# Designing a nanobody against an SRPBCC family protein

The surface covered by this nanobody lay on an SRPBCC family protein from Chloroflexota. It took in a helix bearing tyrosines, an isoleucine and charged side chains, a strand and turn presenting histidine, proline and aspartate, and a nearby acidic loop. Every effect on binding described here, like every structure, was computed rather than measured.

Target sequence: MPYTVEVTKTFNYPYIDVYKSLYLSVEAMKGKILVHDPDNQRFEAQMDKKLYGKYLGDRSRLEISFDTESEEQTALLITAYPVNPIGQKLMFGARKGVIPRVLEALQTEMESRLEKE

Starting nanobody: QVQLVESGGGLVQAGGSLRLSCAASRRSRYTFYMAWFRQAPGKEREFVAKIYTIGDTTTYGDSVKGRFTISRDKGKNTVYLQMDSLKPEDTAVYYCAAVELYGLSGGIRSKIYWGQGTQVTVSS

Structure prediction before any mutation:
Amino acid sequence: MPYTVEVTKTFNYPYIDVYKSLYLSVEAMKGKILVHDPDNQRFEAQMDKKLYGKYLGDRSRLEISFDTESEEQTALLITAYPVNPIGQKLMFGARKGVIPRVLEALQTEMESRLEKE
Amino acid sequence: QVQLVESGGGLVQAGGSLRLSCAASRRSRYTFYMAWFRQAPGKEREFVAKIYTIGDTTTYGDSVKGRFTISRDKGKNTVYLQMDSLKPEDTAVYYCAAVELYGLSGGIRSKIYWGQGTQVTVSS
Repeated sequence: MPYTVEVTKTFNYPYIDVYKSLYLSVEAMKGKILVHDPDNQRFEAQMDKKLYGKYLGDRSRLEISFDTESEEQTALLITAYPVNPIGQKLMFGARKGVIPRVLEALQTEMESRLEKE
Repeated sequence: QVQLVESGGGLVQAGGSLRLSCAASRRSRYTFYMAWFRQAPGKEREFVAKIYTIGDTTTYGDSVKGRFTISRDKGKNTVYLQMDSLKPEDTAVYYCAAVELYGLSGGIRSKIYWGQGTQVTVSS
């Protein structure tokens, strides 16, 4: 897929803390949660075209699963891609740089919340 | 250790309503959801409803969907089950459960804490 990004992000925190941080971070970024399934280690969201009130580009779909290597370490396996306003994956004409900025902001939001715990 | 205490059970006529409460003795950071189960005499324990501790997403058993509502009070570590349009087949001991999830190598594991149950009897 031409615009799909697959990344792994590791946090040195228990699964429940990482999952809750992800949930709250997506809400703070004005994302729409599409799948909330912690029992099956799945989370999906559609991120907004704006980031912190500024236009960024296309909306992004995040499909996230989890790898629980230990009680104190959790990895997010993230598949991210741009979508049109009705949620269909873009195969052409996607704006560059959107996904990296969304993922960077998500990392920052999650780290901030995890540090407060 | 989390201790769960149910209350609010009793005798009610068909078509009536009851509200069950379940108080947890302390907050557990590992609790992902709280749930209600029920067990009628001679039957296996049946899932009734659950509510996640983040996002407050709810899920219901098919037999109670549309009639029962699970909710919780974040500040009091308490979960509720509002039971409306009760039927004689809802007669059972209702159990509260708190489900903890742990991340381990190879996946997540769960541990379930049960209350002692509260009797609900629906007469015709």

Numbering runs sequentially along each chain, without an antibody scheme. At the start, the binder's first binding loop, CDR1, met the target's helix through R29, Y30 and F32. CDR2 spanned the helix and the turn around target P38 and D39, while CDR3 reached the loop from target T68 to E71. In each round, a script made replacements in the parent sequence, meaning the best design up to that point.

1. R29L, Y52A and G55L together ranked far worse than the starting design. Binder R29 had formed a salt bridge with target D17, which leucine cannot make. In CDR2, Y52 had rested against target H36 and P38 and hydrogen-bonded to D39, while G55 had grazed target Y23. The variant could not be placed reliably, so the loss of charge and aromatic surface was only a plausible cause.

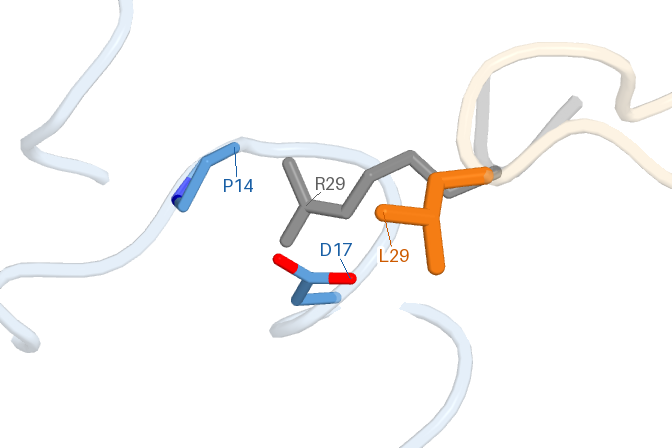
R29L near target P14 and D17, with the variant laid onto the earlier design's pose, the old side chain gray, the new one orange and target residues blue. Throughout, dashed lines are the polar contacts of just the one model drawn; the text counts only contacts that most of the models share.

2. With Y33F, G55S and L101P, the nanobody was predicted to bind far worse. Binder Y33 and G55 had made only glancing contacts, whereas L101 in CDR3 had leaned on target P38. Proline restricts the backbone and may have distorted that loop, but there was no trustworthy pose to confirm it.

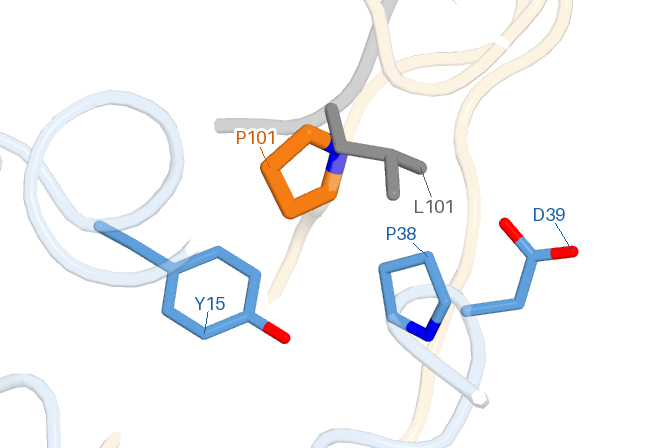
L101P beside target Y15, P38 and D39.

3. Y33F in CDR1 and T53S in CDR2 ranked worse. Locally, little changed: binder F33 still brushed target D39, and S53 kept the hydrogen bond to target K20. Elsewhere, hydrogen bonds disappeared from binder Y52, I54 and S105 to target D39, H36 and T68, respectively. Removing just a hydroxyl and a methyl group may have shifted how the loops sat.

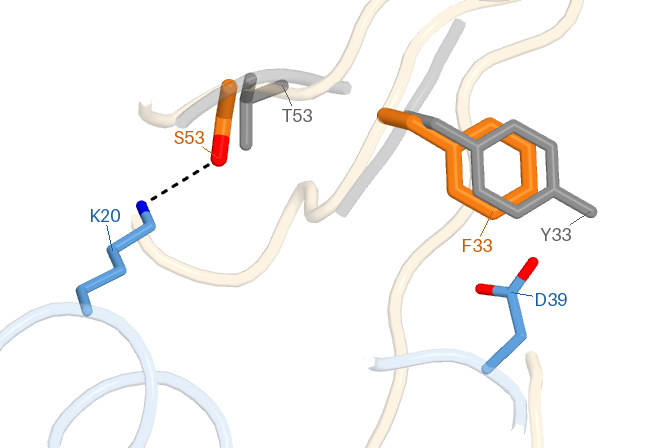
T53S and Y33F with target K20 and D39.

4. The combination of R29N, T57I and L104G was predicted to bind worse. Binder I57 in CDR2 gained packing against target Y23 and H36, but N29 gave up the salt bridge to target D17. In CDR3, G104 kept its backbone hydrogen bond to target T68 but had no side chain to lay against E71. The hydrogen bonds lost in round 3 went again, and the losses apparently outweighed the gain.

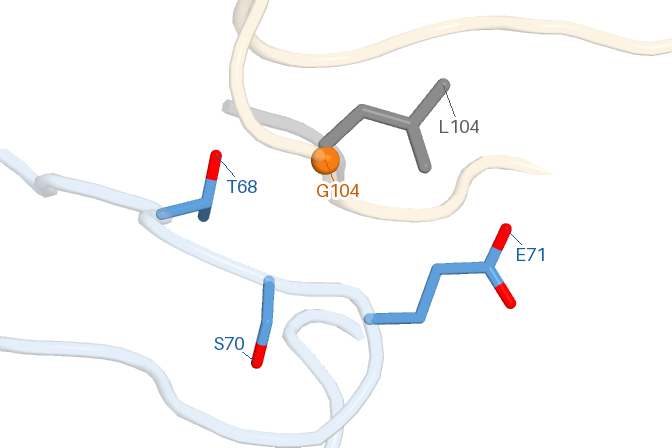
L104G next to target T68, S70 and E71.

5. Y33W alone left the ranking about the same. Tryptophan, whose ring NH can donate to a carboxylate, formed a hydrogen bond with target D39, which tyrosine had only skimmed. The backbone bond between binder S105 and target T68 was lost, perhaps cancelling the benefit. The starting design remained the parent sequence.

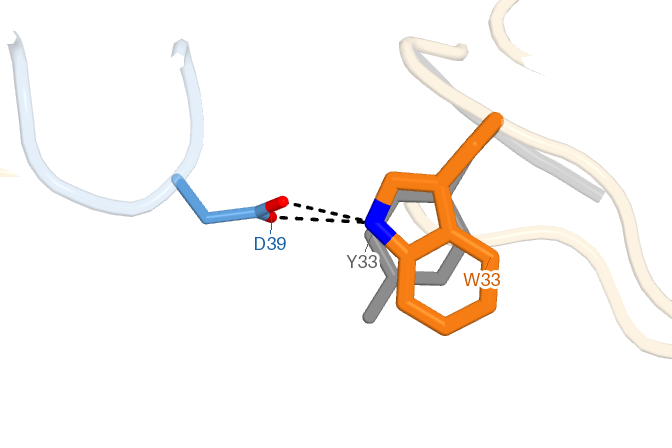
Y33W and target D39.

6. L101I and G103R, both in CDR3, ranked far worse. Binder L101 had contacted target P38, and G103 had shared a backbone hydrogen bond with target E71. Isoleucine branches closer to the backbone than leucine, and arginine is much bulkier than glycine, but without a dependable model of the complex neither could be singled out.

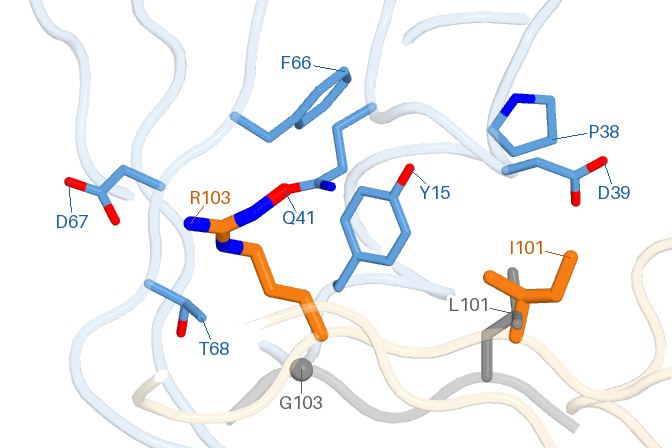
G103R and L101I among target Y15, P38, D39, Q41 and T68.

7. Pairing R29S with G103R gave a design predicted to bind far worse. Serine could not preserve binder R29's salt bridge to target D17, and the glycine next to target E71 was replaced again. No reliable pose emerged. Because G103R had a companion both here and in round 6, its own effect stayed unresolved.

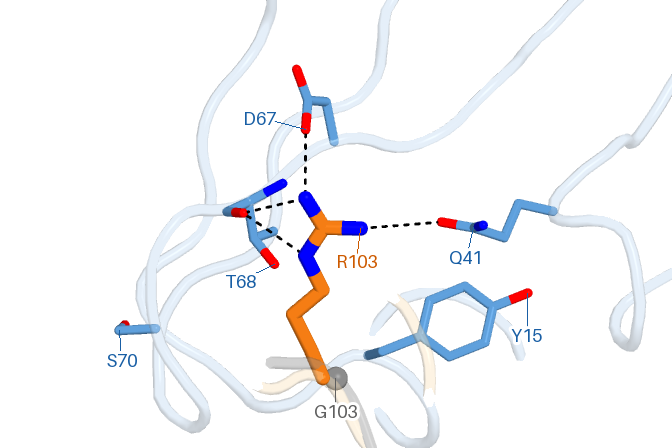
G103R with target Y15, Q41, D67, T68 and S70.

8. T53D with G103H ranked worse. Binder T53 had hydrogen-bonded to target K20, and G103 to the backbone of target E71. An aspartate might seem a natural partner for lysine, but opposite charges need suitable geometry to repay the cost of shedding water. The variant's placement was too uncertain to explain the result.

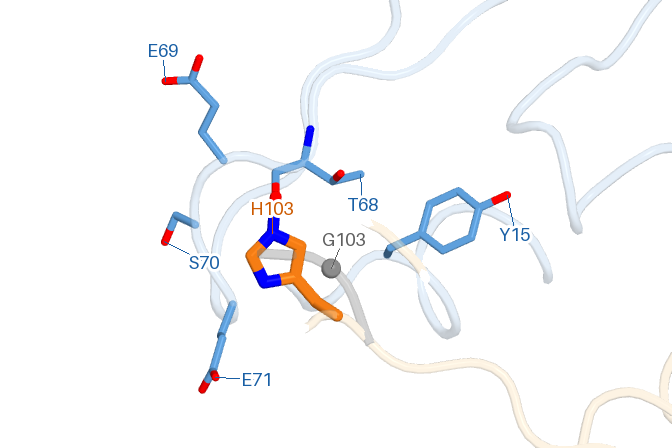
G103H near target Y15 and the loop from T68 to E71.

9. F32T, Y33K and I108Y were together predicted to bind better, giving a new parent sequence. In CDR1, T32 gave up phenylalanine's packing against target Y15, I16 and Y19, but kept P38 and added a hydrogen bond to D39. Binder K33 formed a salt bridge to the same aspartate. In CDR3, Y108 lay against target Y15 and T68, where isoleucine had met Y15, D39 and Q41. Elsewhere, binder I54 gained packing with target Y19 and H36, and binder L104 lost its backbone bond to target T68. Target D39 also picked up a hydrogen bond from binder S110 while losing its bonds to K50 and Y52. The new arrangement around this acid may have helped, though no replacement could be credited alone.

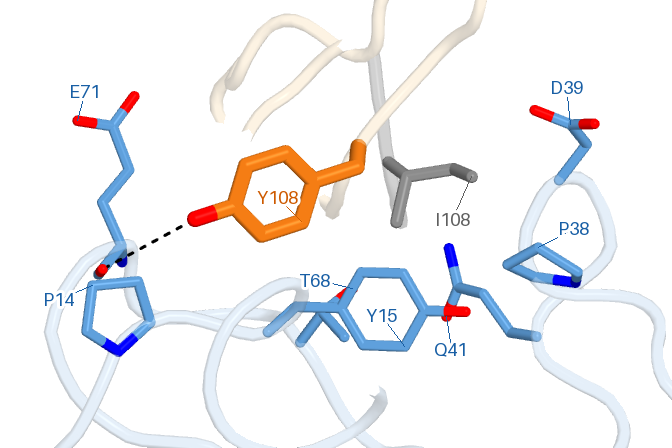
I108Y among target Y15, P38, D39, Q41 and T68.

10. On its own, S110N in CDR3 ranked worse than the new parent sequence. Serine had hydrogen-bonded to target D39, whereas asparagine found no lasting contact. Binder T32 also shifted from target P38 to I16, and added packing by binder L104 and Y108 did not compensate. The amide probably fitted the local geometry less well than the short hydroxyl.

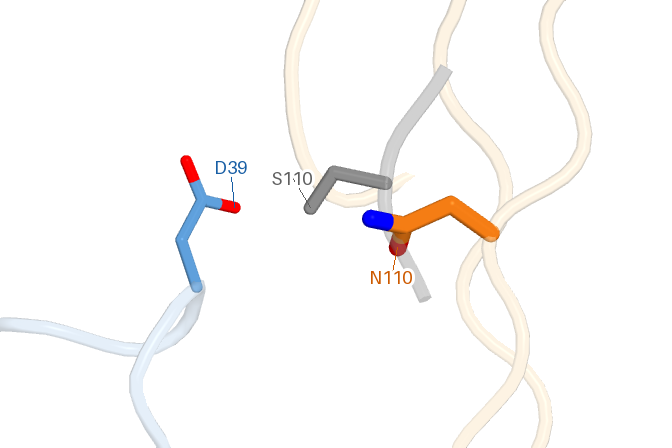
S110N and target D39.

11. V99I and G103R ranked better, and both CDR3 replacements were carried forward. Binder I99, like valine, scarcely reached target D39. Binder G103 had by now only grazed target E71, but R103 lay against it and hydrogen-bonded to the backbone of T68 and E69. Arginine's long, positive side chain suits the carbonyls of an acidic loop, making it the likelier contributor, although it was not tested alone. The contrast with rounds 6 and 7 suggested that its value depended on the surrounding sequence.

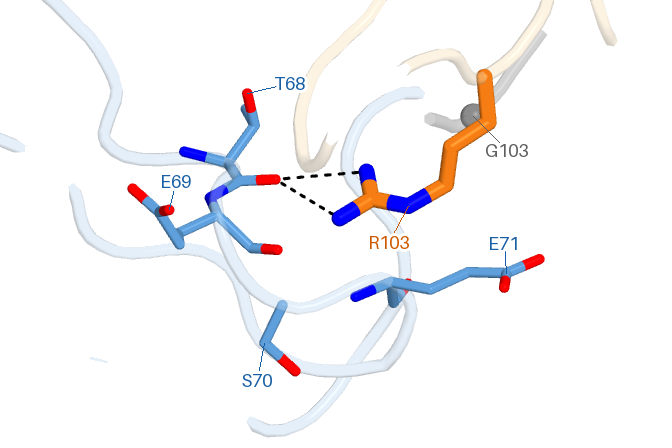
G103R beside target T68, E69, S70 and E71.

12. Predicted binding was essentially unchanged by R29K and S110R, and the parent sequence was kept. Binder K29 preserved the salt bridge to target D17 and nestled against I16. Binder R110 formed a salt bridge with target D39, which S110 only brushed in this parent. With binder K33 already paired to that aspartate, another positive charge may have had little to add.

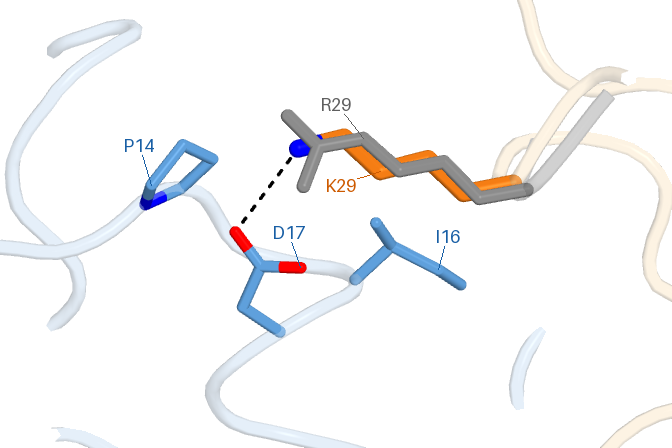
R29K with target P14, I16 and D17.

13. The CDR1 replacements R29S and Y30S ranked worse. Binder S29 lost the salt bridge to target D17 and hardly reached I16, while S30 lost tyrosine's packing against that same isoleucine. Serines were probably too short to hold this part of the helix, and renewed contact between binder I54 and target Y19 did not make up for it.

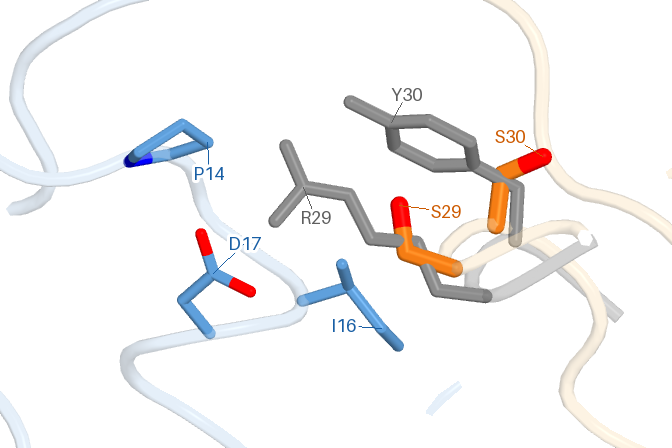
R29S and Y30S near target P14, I16 and D17.

14. A variant carrying Y30L and G55R was predicted to bind far worse. Binder Y30 had covered target I16, and G55 had sat just within reach of target Y23. Arginine may have crowded the CDR2 turn, or leucine may have been a poor substitute for the ring. With no credible pose, both remained guesses.

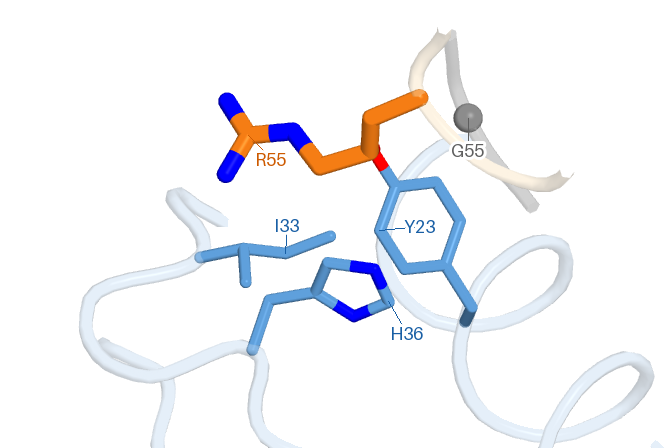
G55R with target Y23, I33 and H36.

15. I99L and Y108I in CDR3 ranked worse. The contacts did not explain why: binder I108 still met target Y15 and T68, L99 settled against target D39, and R103 gained a hydrogen bond to the backbone of target S70. Tyrosine's broad ring may have filled its site better, but the replacement at position 99 could also have been responsible.

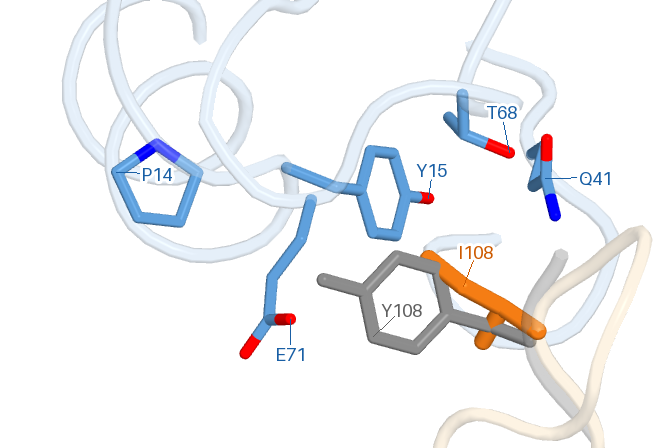
Y108I among target P14, Y15, Q41, T68 and E71.

16. With R29W and K33N, the design was predicted to bind worse. Binder W29 spread across target I16, D17 and K20 and hydrogen-bonded to D17, while binder N33 hydrogen-bonded to target D39. At each CDR1 position a salt bridge had become a neutral side chain's hydrogen bond, suggesting that charge mattered more here than extra packing.

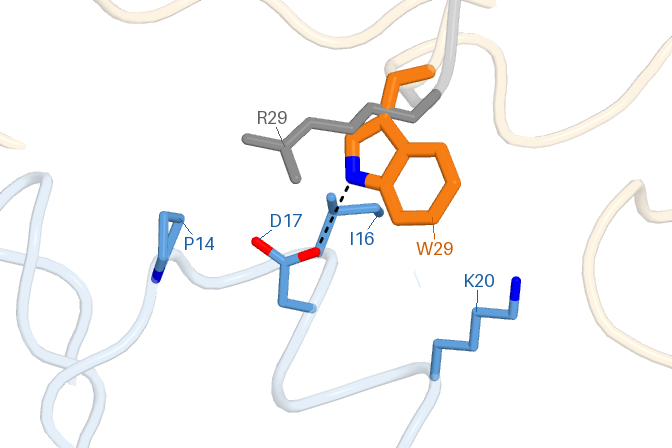
R29W beside target P14, I16, D17 and K20.

17. K33Y and Y108D ranked far worse. Tyrosine removed the positive charge that binder K33 had offered target D39, and aspartate put a negative charge where binder Y108 had lain on target Y15 and T68. Either could be costly on an already acidic surface, though the complex was too uncertain for new contacts to be read.

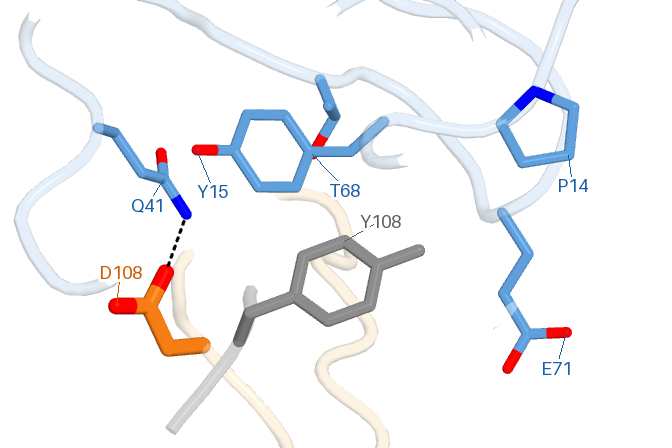
Y108D near target P14, Y15, Q41, T68 and E71.

18. The single CDR2 replacement Y52Q was predicted to bind better and was kept. In the parent sequence, tyrosine had hydrogen-bonded to the backbone of target H36 and rested against H36 and P38. Glutamine retained the bond and the packing at H36 but let go of P38, while binder I54 regained its contact with target Y19. The slimmer, more flexible side chain may have let CDR2 settle better against the helix.

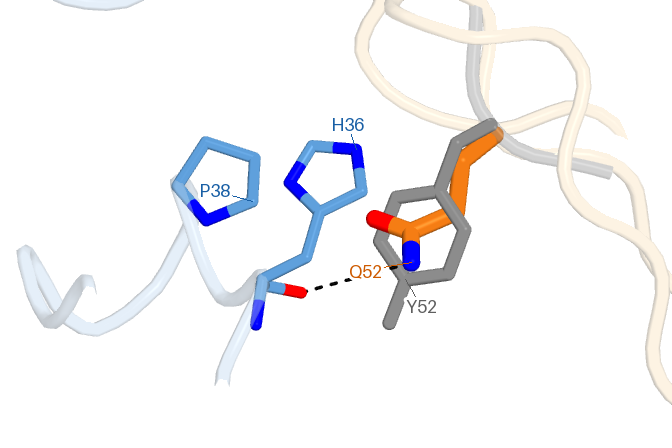
Y52Q with target H36 and P38.

The design from round 18 was the best overall. It carried F32T, Y33K, Y52Q, V99I, G103R and I108Y, ranked far better than the start, and had a confidently predicted interface.

Final nanobody: QVQLVESGGGLVQAGGSLRLSCAASRRSRYTTKMAWFRQAPGKEREFVAKIQTIGDTTTYGDSVKGRFTISRDKGKNTVYLQMDSLKPEDTAVYYCAAIELYRLSGGYRSKIYWGQGTQVTVSS

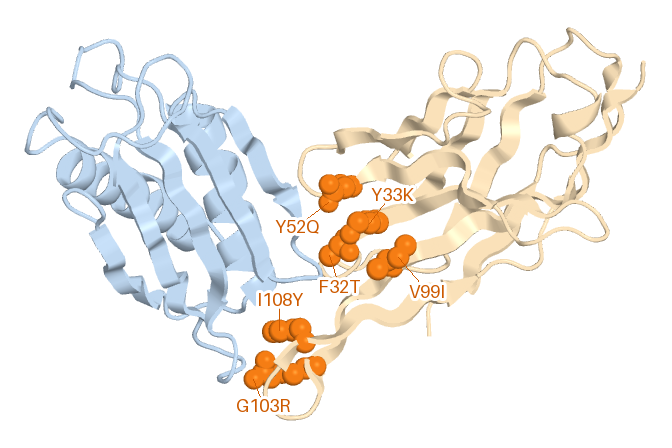
The whole final complex, with the target pale blue, the binder pale orange and the side chains that differ from the start as orange spheres.

Overall, the predictions favored a binder that met this target's acidic patches with positive side chains. That meant arginine or lysine at binder position 29 for target D17, and lysine at 33 for target D39, supported by the small hydroxyl side chains of binder T32 and S110. Arginine at binder position 103 suited the target loop from T68 to E71, but it ranked well only alongside V99I and the round 9 replacements.

Around those charges, the favored design covered the helix with aromatic and hydrophobic side chains: binder Y30 on target I16, binder I54 on target Y19, K20 and Y23, and binder L101 and Y108 on target Y15. The backbone of target H36 was held by binder I54 and Q52, and glutamine at 52 was the only improvement traced to a single replacement.

The predictions disfavored designs that removed the positive charge at binder position 29 or 33, exchanged Y108 for isoleucine or aspartate, or put asparagine at 110. Every variant that altered binder Y30, T53, G55 or L101 also ranked worse, although always with other replacements present. Extra contacts alone did not ensure a better ranking: the predictions favored pairing the target's acids while keeping its helix covered.